A tryptophan set in a helix, with an aspartate on either side of it in the sequence, is the landmark of this site on a BrnT family toxin from Pseudomonadota. The binder is a nanobody (VHH) of 122 residues.

Target sequence: MEITFDPAKDATNKRKHGCSLADAARFDWDTLIYEVDSRFDYGETRYRGLGYIGDRLHQVGFTFEGEAFRAISLRKANRREVRAYEQGNAST

Starting nanobody: QVQLVESGGGLVQPGGSLRLSCAASGRESDLPLIGLLAWFRQAPGQGLEAVATINRRRGYTYYADSVKGRFTISRDNSKNTLYLQMNSLRAEDTAVYYCAAYAGGDGGSSYWGQGTLVTVSS

Modelled complex:
């Protein structure tokens, strides 16, 4: 998987969440559940998803950029998101 | 190495149906494809749009809003083949359709077919 990201977004993600957007390269795509993120008009289609890195569920903001996955945000999932995921839902 | 080959495209009238197939082939040790399997499309002068995806193991499906209720993604693991059933086709579904696979894990890769043209016209 080719993972791309904006360095400024990566710096923000590290500051807010303590992990790099580069960690999305470890994402287990077999576990991904996602939906369109329609909270704003981003000028492109963006998605929000839940899936595993190792044994820990994470929330990822992303878009498809040609053959690459562009990571926008990445953090560990909270308790509500874990419950939503157990029910087969990408969001609470 | 894995090769993805799409088939099933063609000319169809509005309201018609087509089924696209994507056969994966390569060395047996590289099969089955892992990760996220996808159909993308590109209309003339437009960017790529994700149409539908399916997790290989989990079987979770995603559909773009523009195709929900009309398109169905599925797979046959025994044939290592991904399908897209397209019903109630509209002129705006005209595009080149691409099959893709996103492999998971560290240093994952993506695989893409060369595309198959679907034309919806009266």
């Amino acid at each position: 998987m080719e993972i791309t990201f904006d360095p400024a977004k990566d710096a923000t993600n590290k500051r807010k969440h303590g992990c790099s957007l580069a960690d999305a390269a470890r994402f287990d795509w077999d576990t991904l559940i996602y939906e369109v993120d329609s909270r704003f008009d981003y000028g492109e289609t963006r998605y929000r998803g839940l899936g595993y890195i190792g044994d820990r569920l994470h929330q990822v903001g992303f878009t498809f950029e040609g053959e690459a996955f562009r990571a926008i945000s990445l953090r560990k999932a909270n308790r509500r998101e874990v419950r939503a995921y157990e029910q087969g839902n990408a969001s609470t | 190495q894995v090769q993805l080959v799409e088939s099933g495209g063609g000319l169809v009238q509005p309201g018609g149906s087509l089924r696209l197939s994507c056969a994966a082939s390569g060395r047996e040790s590289d099969l089955p494809l892992i990760g996220l399997l996808a159909w993308f499309r590109q209309a003339p002068g437009q960017g790529l749009e994700a149409v539908a995806t399916i997790n290989r193991r989990r079987g979770y499906t995603y559909y773009a809003d523009s195709v929900k209720g009309r398109f169905t993604i599925s797979r046959d693991n025994s044939k290592n083949t991904l399908y897209l059933q397209m019903n109630s086709l509209r002129a705006e579904d005209t595009a080149v359709y691409y099959c893709a696979a996103y492999a998971g894990g560290d240093g994952g890769s993506s695989y893409w077919g060369q595309g198959t043209l679907v034309t919806v016209s009266s």

All structures and effects on binding are computed, not measured. Residues are numbered sequentially along each chain, without an antibody scheme, which makes the target's tryptophan W29.

In the starting design, CDR2 lies along target W29 to V36 and also reaches Y47 and Y85. CDR3 meets target M1 and F64, while the framework rests against F64, G66 and E67. This design is the first reference, and any mutant that outranks the reference replaces it.

The first mutant is G108F in CDR3, where the glycine makes a backbone-to-backbone hydrogen bond with target M1. The mutation is expected to enhance affinity greatly, and it joins the reference. The new ring packs against target M1, E2, I3, A25 and W29, and binder L36 now touches W29 too. Phenylalanine probably covers a largely nonpolar patch that glycine leaves open.

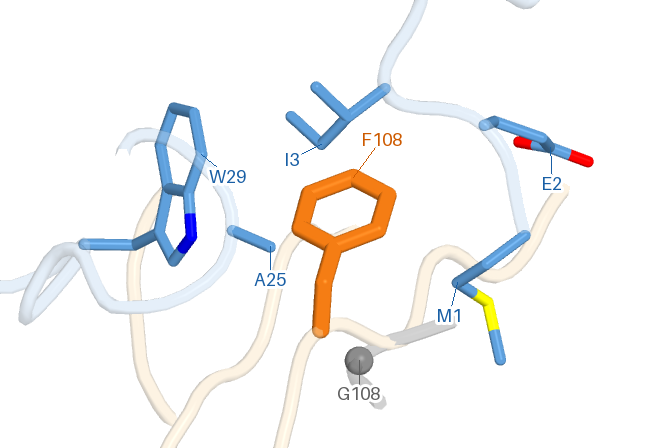
G108F among target M1, E2, I3, A25 and W29, with the old residue in gray, the new side chain in orange and the target in blue. Dashes in these pictures mark polar contacts in a single prediction; a bond that most other predictions lack is treated as absent in the text.

Y62N and F108Y come together, replacing a CDR2 tyrosine that lies on target Y34, V36 and Y47 and adding a hydroxyl to the ring beside W29. The pair is expected to hurt badly. The mutant cannot be placed reliably on the target, so its contacts are unknown. Lost aromatic packing at 62 or a buried polar group at 108 could each be responsible.

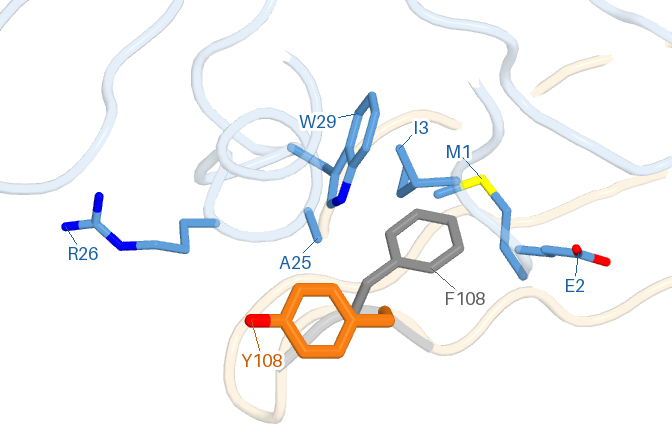
F108Y with target M1, E2, I3, A25, R26 and W29.

In CDR2, R58G removes an arginine resting on target I33 and Y85, while Y60N replaces a tyrosine that touches I33 and hydrogen-bonds to the Y34 backbone. A large reduction in affinity is expected. No dependable complex emerges, but stripping both side chains from around I33 is a plausible cause.

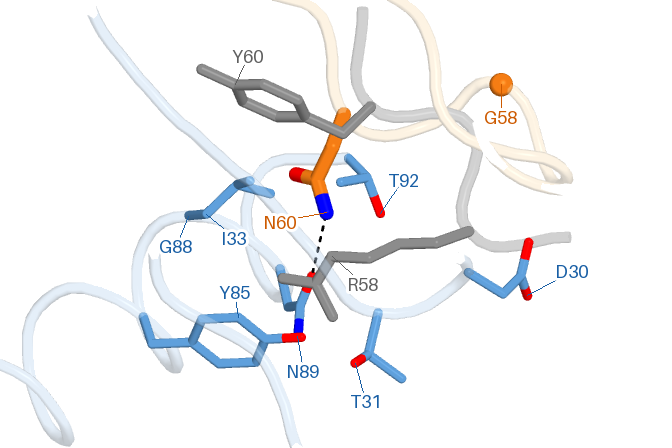
R58G and Y60N near target D30, T31, I33 and Y85.

N55K alters a CDR2 asparagine that packs against target D30 and hydrogen-bonds to the backbone of W29, D30 and L32. This is expected to reduce affinity sharply. Where the lysine would sit is uncertain. Although its charge might suit D30, it is probably too long to reproduce the amide's close fit to the backbone.

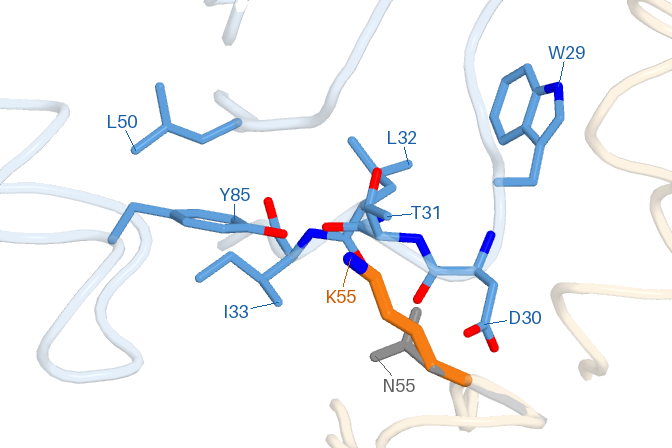
N55K laid onto the reference pose, beside target W29, D30, T31, L32 and I33.

R58G on its own takes the arginine off target I33 and Y85 while leaving binder Y60 in place. It is expected to hurt severely, and the binding geometry is unresolved. The arginine thus appears to matter in its own right, though the added flexibility of glycine may also unsettle the loop.

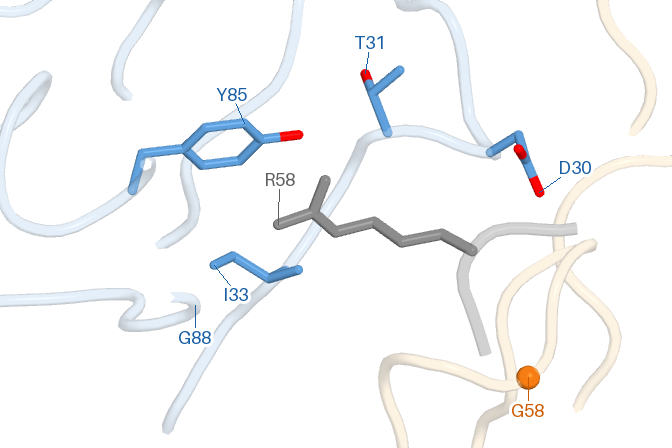
R58G laid onto the reference pose, with target D30, T31, I33, Y85 and G88.

R58H offers a shorter, mostly neutral ring in place of the same arginine on target I33 and Y85. Affinity is expected to fall steeply. The histidine hydrogen-bonds to Y85 and touches T31 but leaves I33, while binder R56 gains a salt bridge with target D30. These contacts apparently do not replace the reach or charge of arginine.

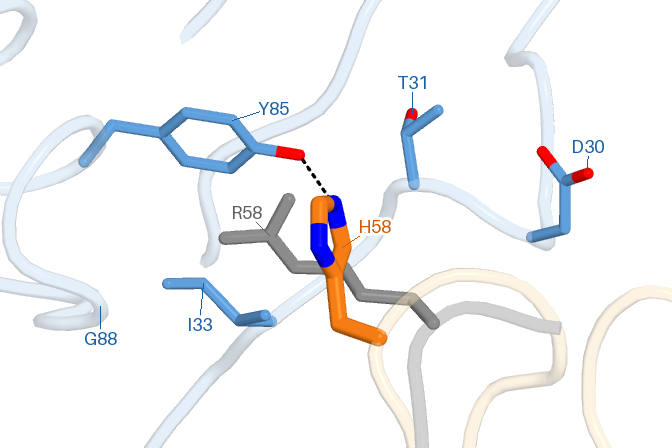
R58H with target D30, T31, I33, Y85 and G88.

The next mutant combines L36V, which shortens the CDR1 leucine on target W29, with Y62M, which removes the ring from target Y34, V36 and Y47. Together they are expected to reduce affinity greatly. There is no trustworthy structure to inspect. Both replacements are hydrophobic, which suggests that shape matters at one or both positions.

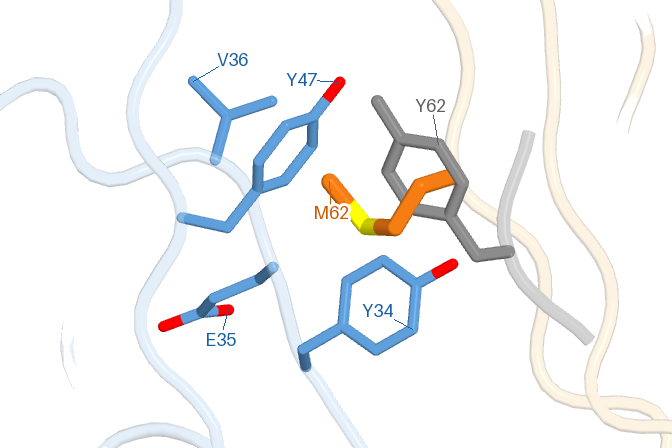
Y62M beside target Y34, E35, V36 and Y47.

L36Y enlarges that same leucine next to target W29. The mutation is expected to hurt considerably, and it leaves the nanobody's placement in doubt. The space beside the tryptophan may be too tight for a rigid ring with a polar tip.

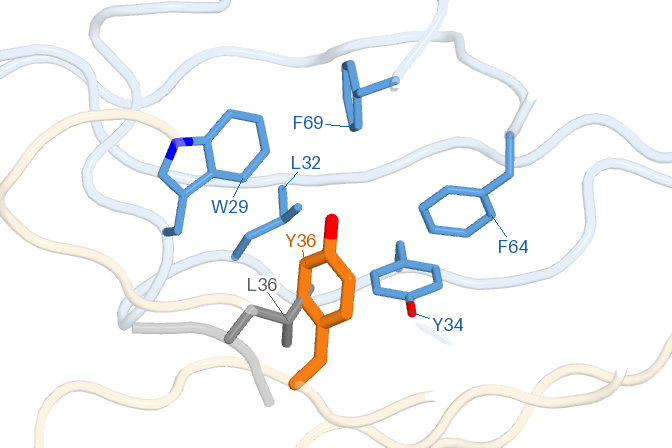
L36Y with target W29, L32, Y34, F64 and F69.

E28T changes a CDR1 glutamate with no lasting target contact, and its partner G104S changes a CDR3 glycine that only grazes target F27 and W29. This mutant is expected to enhance affinity greatly, and both mutations enter the reference alongside G108F. The serine hydrogen-bonds to the backbone of F27 and W29, binder Y102 gains packing on target F69, and T28 still has no steady partner. The contacts point to the serine, but neither mutation is tested alone, and shedding a negative charge could also help against this acidic site.

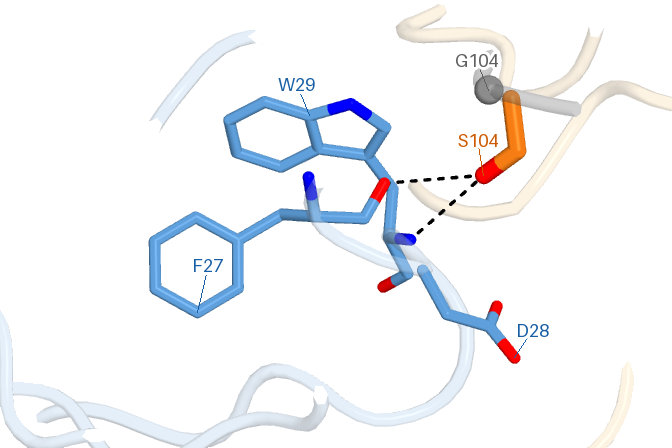
G104S beside target F27, D28 and W29.

N55K is paired with R56T, changing the asparagine that bonds to the backbone of target W29, D30 and L32 and an arginine whose own backbone bonds to D30. A large loss of affinity is expected. The complex is poorly defined, and since N55K alone does similar damage, little can be concluded about R56T.

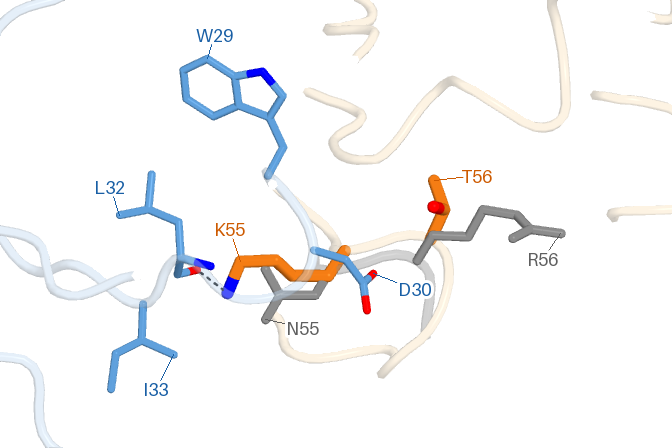
N55K and R56T with target W29, D30, L32 and I33.

L36G removes the leucine side chain from target W29, and Y102F in the same mutant takes the hydroxyl off a CDR3 tyrosine lying against W29, F64 and F69. The combination is expected to hurt greatly. No reliable contacts can be read, though either mutation could loosen the packing around the tryptophan.

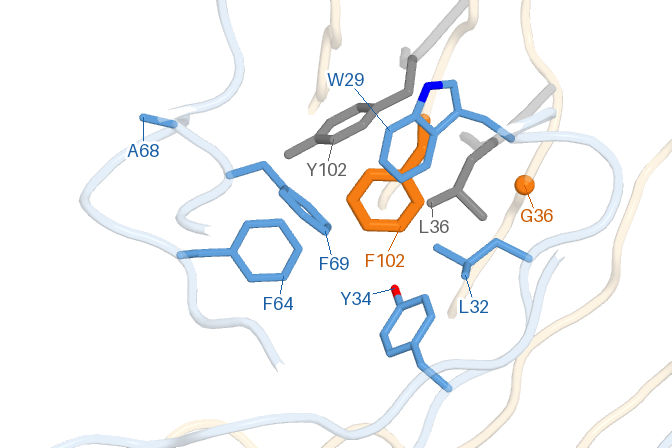
L36G and Y102F among target W29, L32, Y34, F64 and F69.

N55T puts a small hydroxyl side chain where asparagine bonds to the backbone of target W29, D30 and L32. Affinity is expected to stay about the same, and the reference keeps N55. Threonine retains only the hydrogen bond and packing with D30. Meanwhile binder R58 leaves target I33 and Y85 to lie on D30 and T31, forming a salt bridge with D30. A compact polar residue seems acceptable at 55, perhaps because the arginine's new contacts compensate.

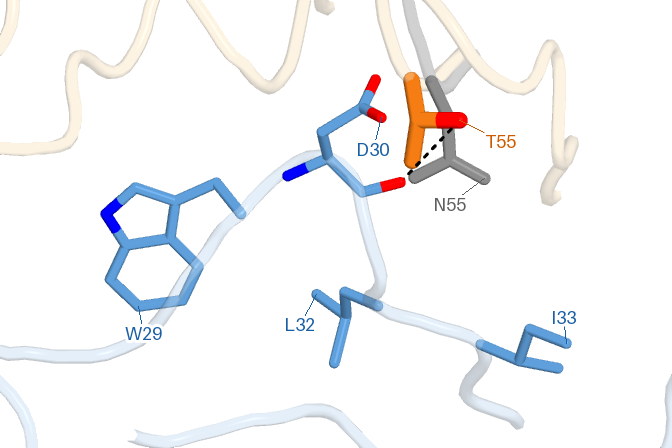
N55T with target W29, D30, L32 and I33.

G35D replaces a CDR1 glycine that brushes target W29 and D30, and it comes with Y102F at the tyrosine on W29, F64 and F69. These mutations are expected to reduce affinity sharply. The aspartate packs against W29 and D30, bringing its charge close to target D28 and D30. F102 keeps only W29, and binder R58 loses target I33. Charge repulsion and lost aromatic packing are both plausible causes, and this mutant cannot separate them.

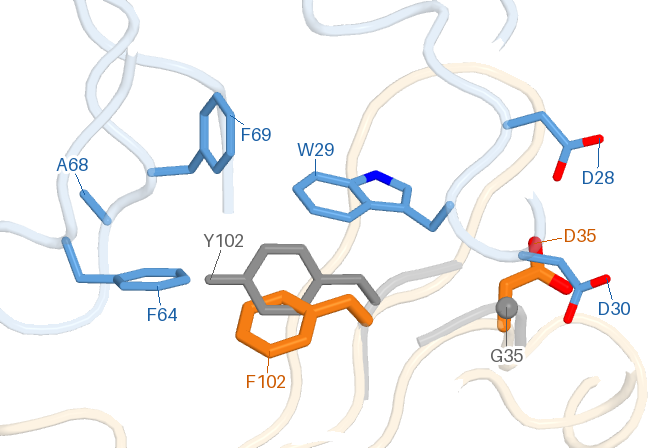
G35D and Y102F with target D28, W29, D30, F64 and F69.

G107I adds a branched side chain to a CDR3 position in only faint contact with target A25. It is expected to hurt. The isoleucine finds no steady partner, although binder Y102 picks up target M1. The contacts do not explain the loss; the loop may simply need the flexibility of glycine.

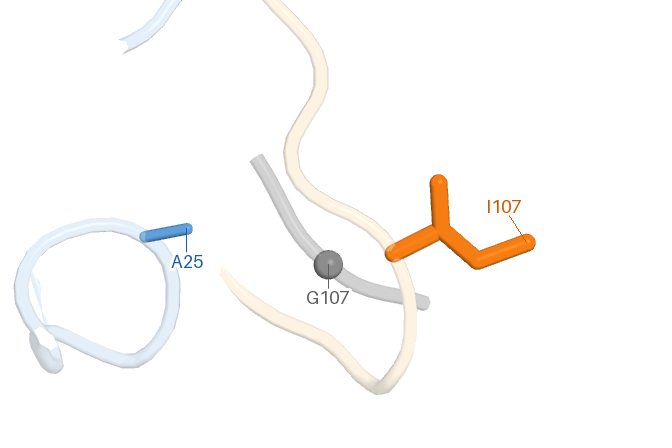
G107I near target A25.

R58I and S104W exchange two polar residues for hydrophobic ones. In the reference, R58 packs against target I33 and Y85 and hydrogen-bonds to Y85 and, through its backbone, to D30, while S104 bonds to the backbone of target F27 and W29. Expected affinity drops greatly, with no credible binding arrangement. Tryptophan is probably too bulky for the serine's place, and isoleucine lacks the length and charge of arginine.

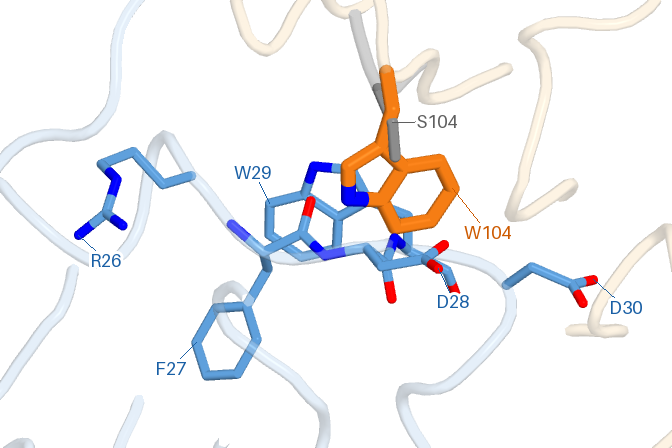
S104W laid onto the reference pose, beside target R26, F27, D28, W29 and D30.

Y102L puts an aliphatic side chain where the tyrosine spans target W29, F64 and F69. The mutation is expected to reduce affinity. Leucine holds on to W29 but reaches neither phenylalanine, so it is probably too short to bridge this aromatic cluster.

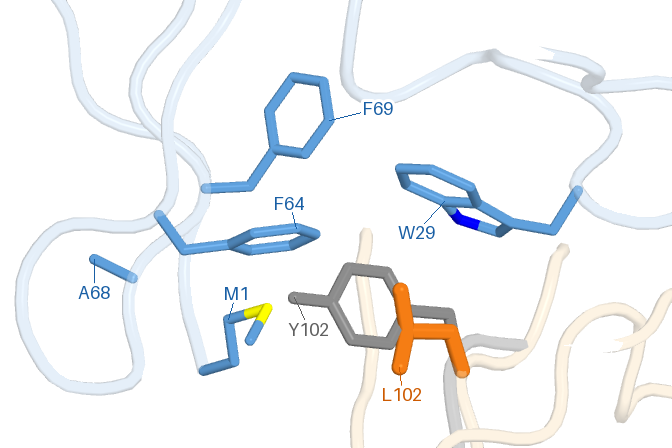
Y102L with target M1, W29, F64, A68 and F69.

R58G is now made in the reference carrying T28 and S104, again removing the side chain from target I33 and Y85. It is expected to hurt badly, and the nanobody has no well-defined position. The gains elsewhere apparently do not make the arginine dispensable.

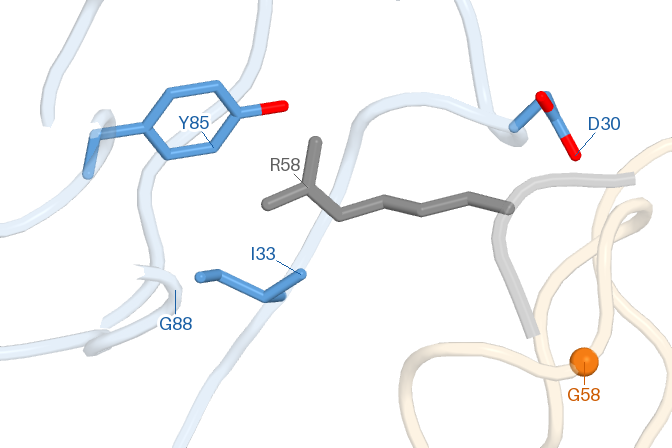
R58G laid onto the reference pose, with target D30, I33, Y85 and G88.

Y102N with F108L replaces two CDR3 rings, the first on target W29, F64 and F69 and the second on M1, E2, I3, A25 and W29. The pair is expected to reduce affinity greatly. The modelled complex is too uncertain to interpret, but smaller side chains would probably leave the tryptophan's surroundings less well covered. The share due to each mutation is unknown.

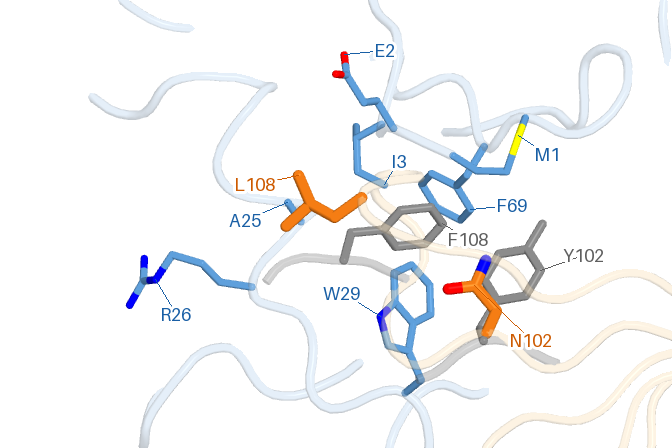
Y102N and F108L laid onto the reference pose, among target M1, I3, A25, W29 and F69.

The best design of the series carries E28T, G104S and G108F. It is expected to bind far more strongly than the start, and its interface is predicted with confidence.

Final nanobody: QVQLVESGGGLVQPGGSLRLSCAASGRTSDLPLIGLLAWFRQAPGQGLEAVATINRRRGYTYYADSVKGRFTISRDNSKNTLYLQMNSLRAEDTAVYYCAAYASGDGFSSYWGQGTLVTVSS

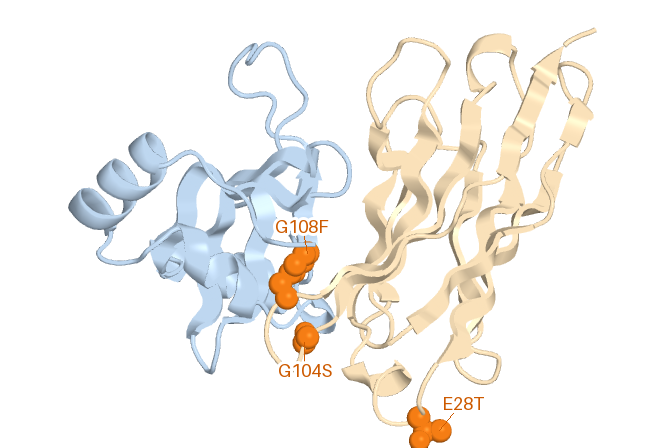
The whole final complex, with the target in pale blue, the binder in pale orange and the side chains that differ from the start as orange spheres.

The predictions favor a binder that surrounds target W29 with closely fitting side chains. Phenylalanine at binder position 108, between W29 and the target's N terminus, is the clearest single gain. Tyrosine at 102 links W29 to target F64 and F69, and leucine at 36 is preferred to tyrosine. Serine at 104 reaches the backbone of target F27 and W29, although its predicted benefit is seen only together with E28T.

In CDR2, the predictions favor a compact polar residue at 55, either asparagine or threonine, against the backbone around target D30. At 58 they favor arginine, which can reach either target I33 and Y85 or D30. Binder Y60 and Y62 cover target I33, Y34, V36 and Y47 and are sensible to keep, though each is changed only in double mutants. The contacts of binder T53 and R57, and those of the framework with target F64 and E67, remain untested.

The changes to avoid, on these predictions, are lysine at 55, glycine or histidine at 58, tyrosine at 36, leucine at 102 and isoleucine at 107. With less certainty, because the evidence comes from paired mutations, the same holds for phenylalanine at 102, a bulky residue at 104 and a negative charge at 35, next to target D28 and D30.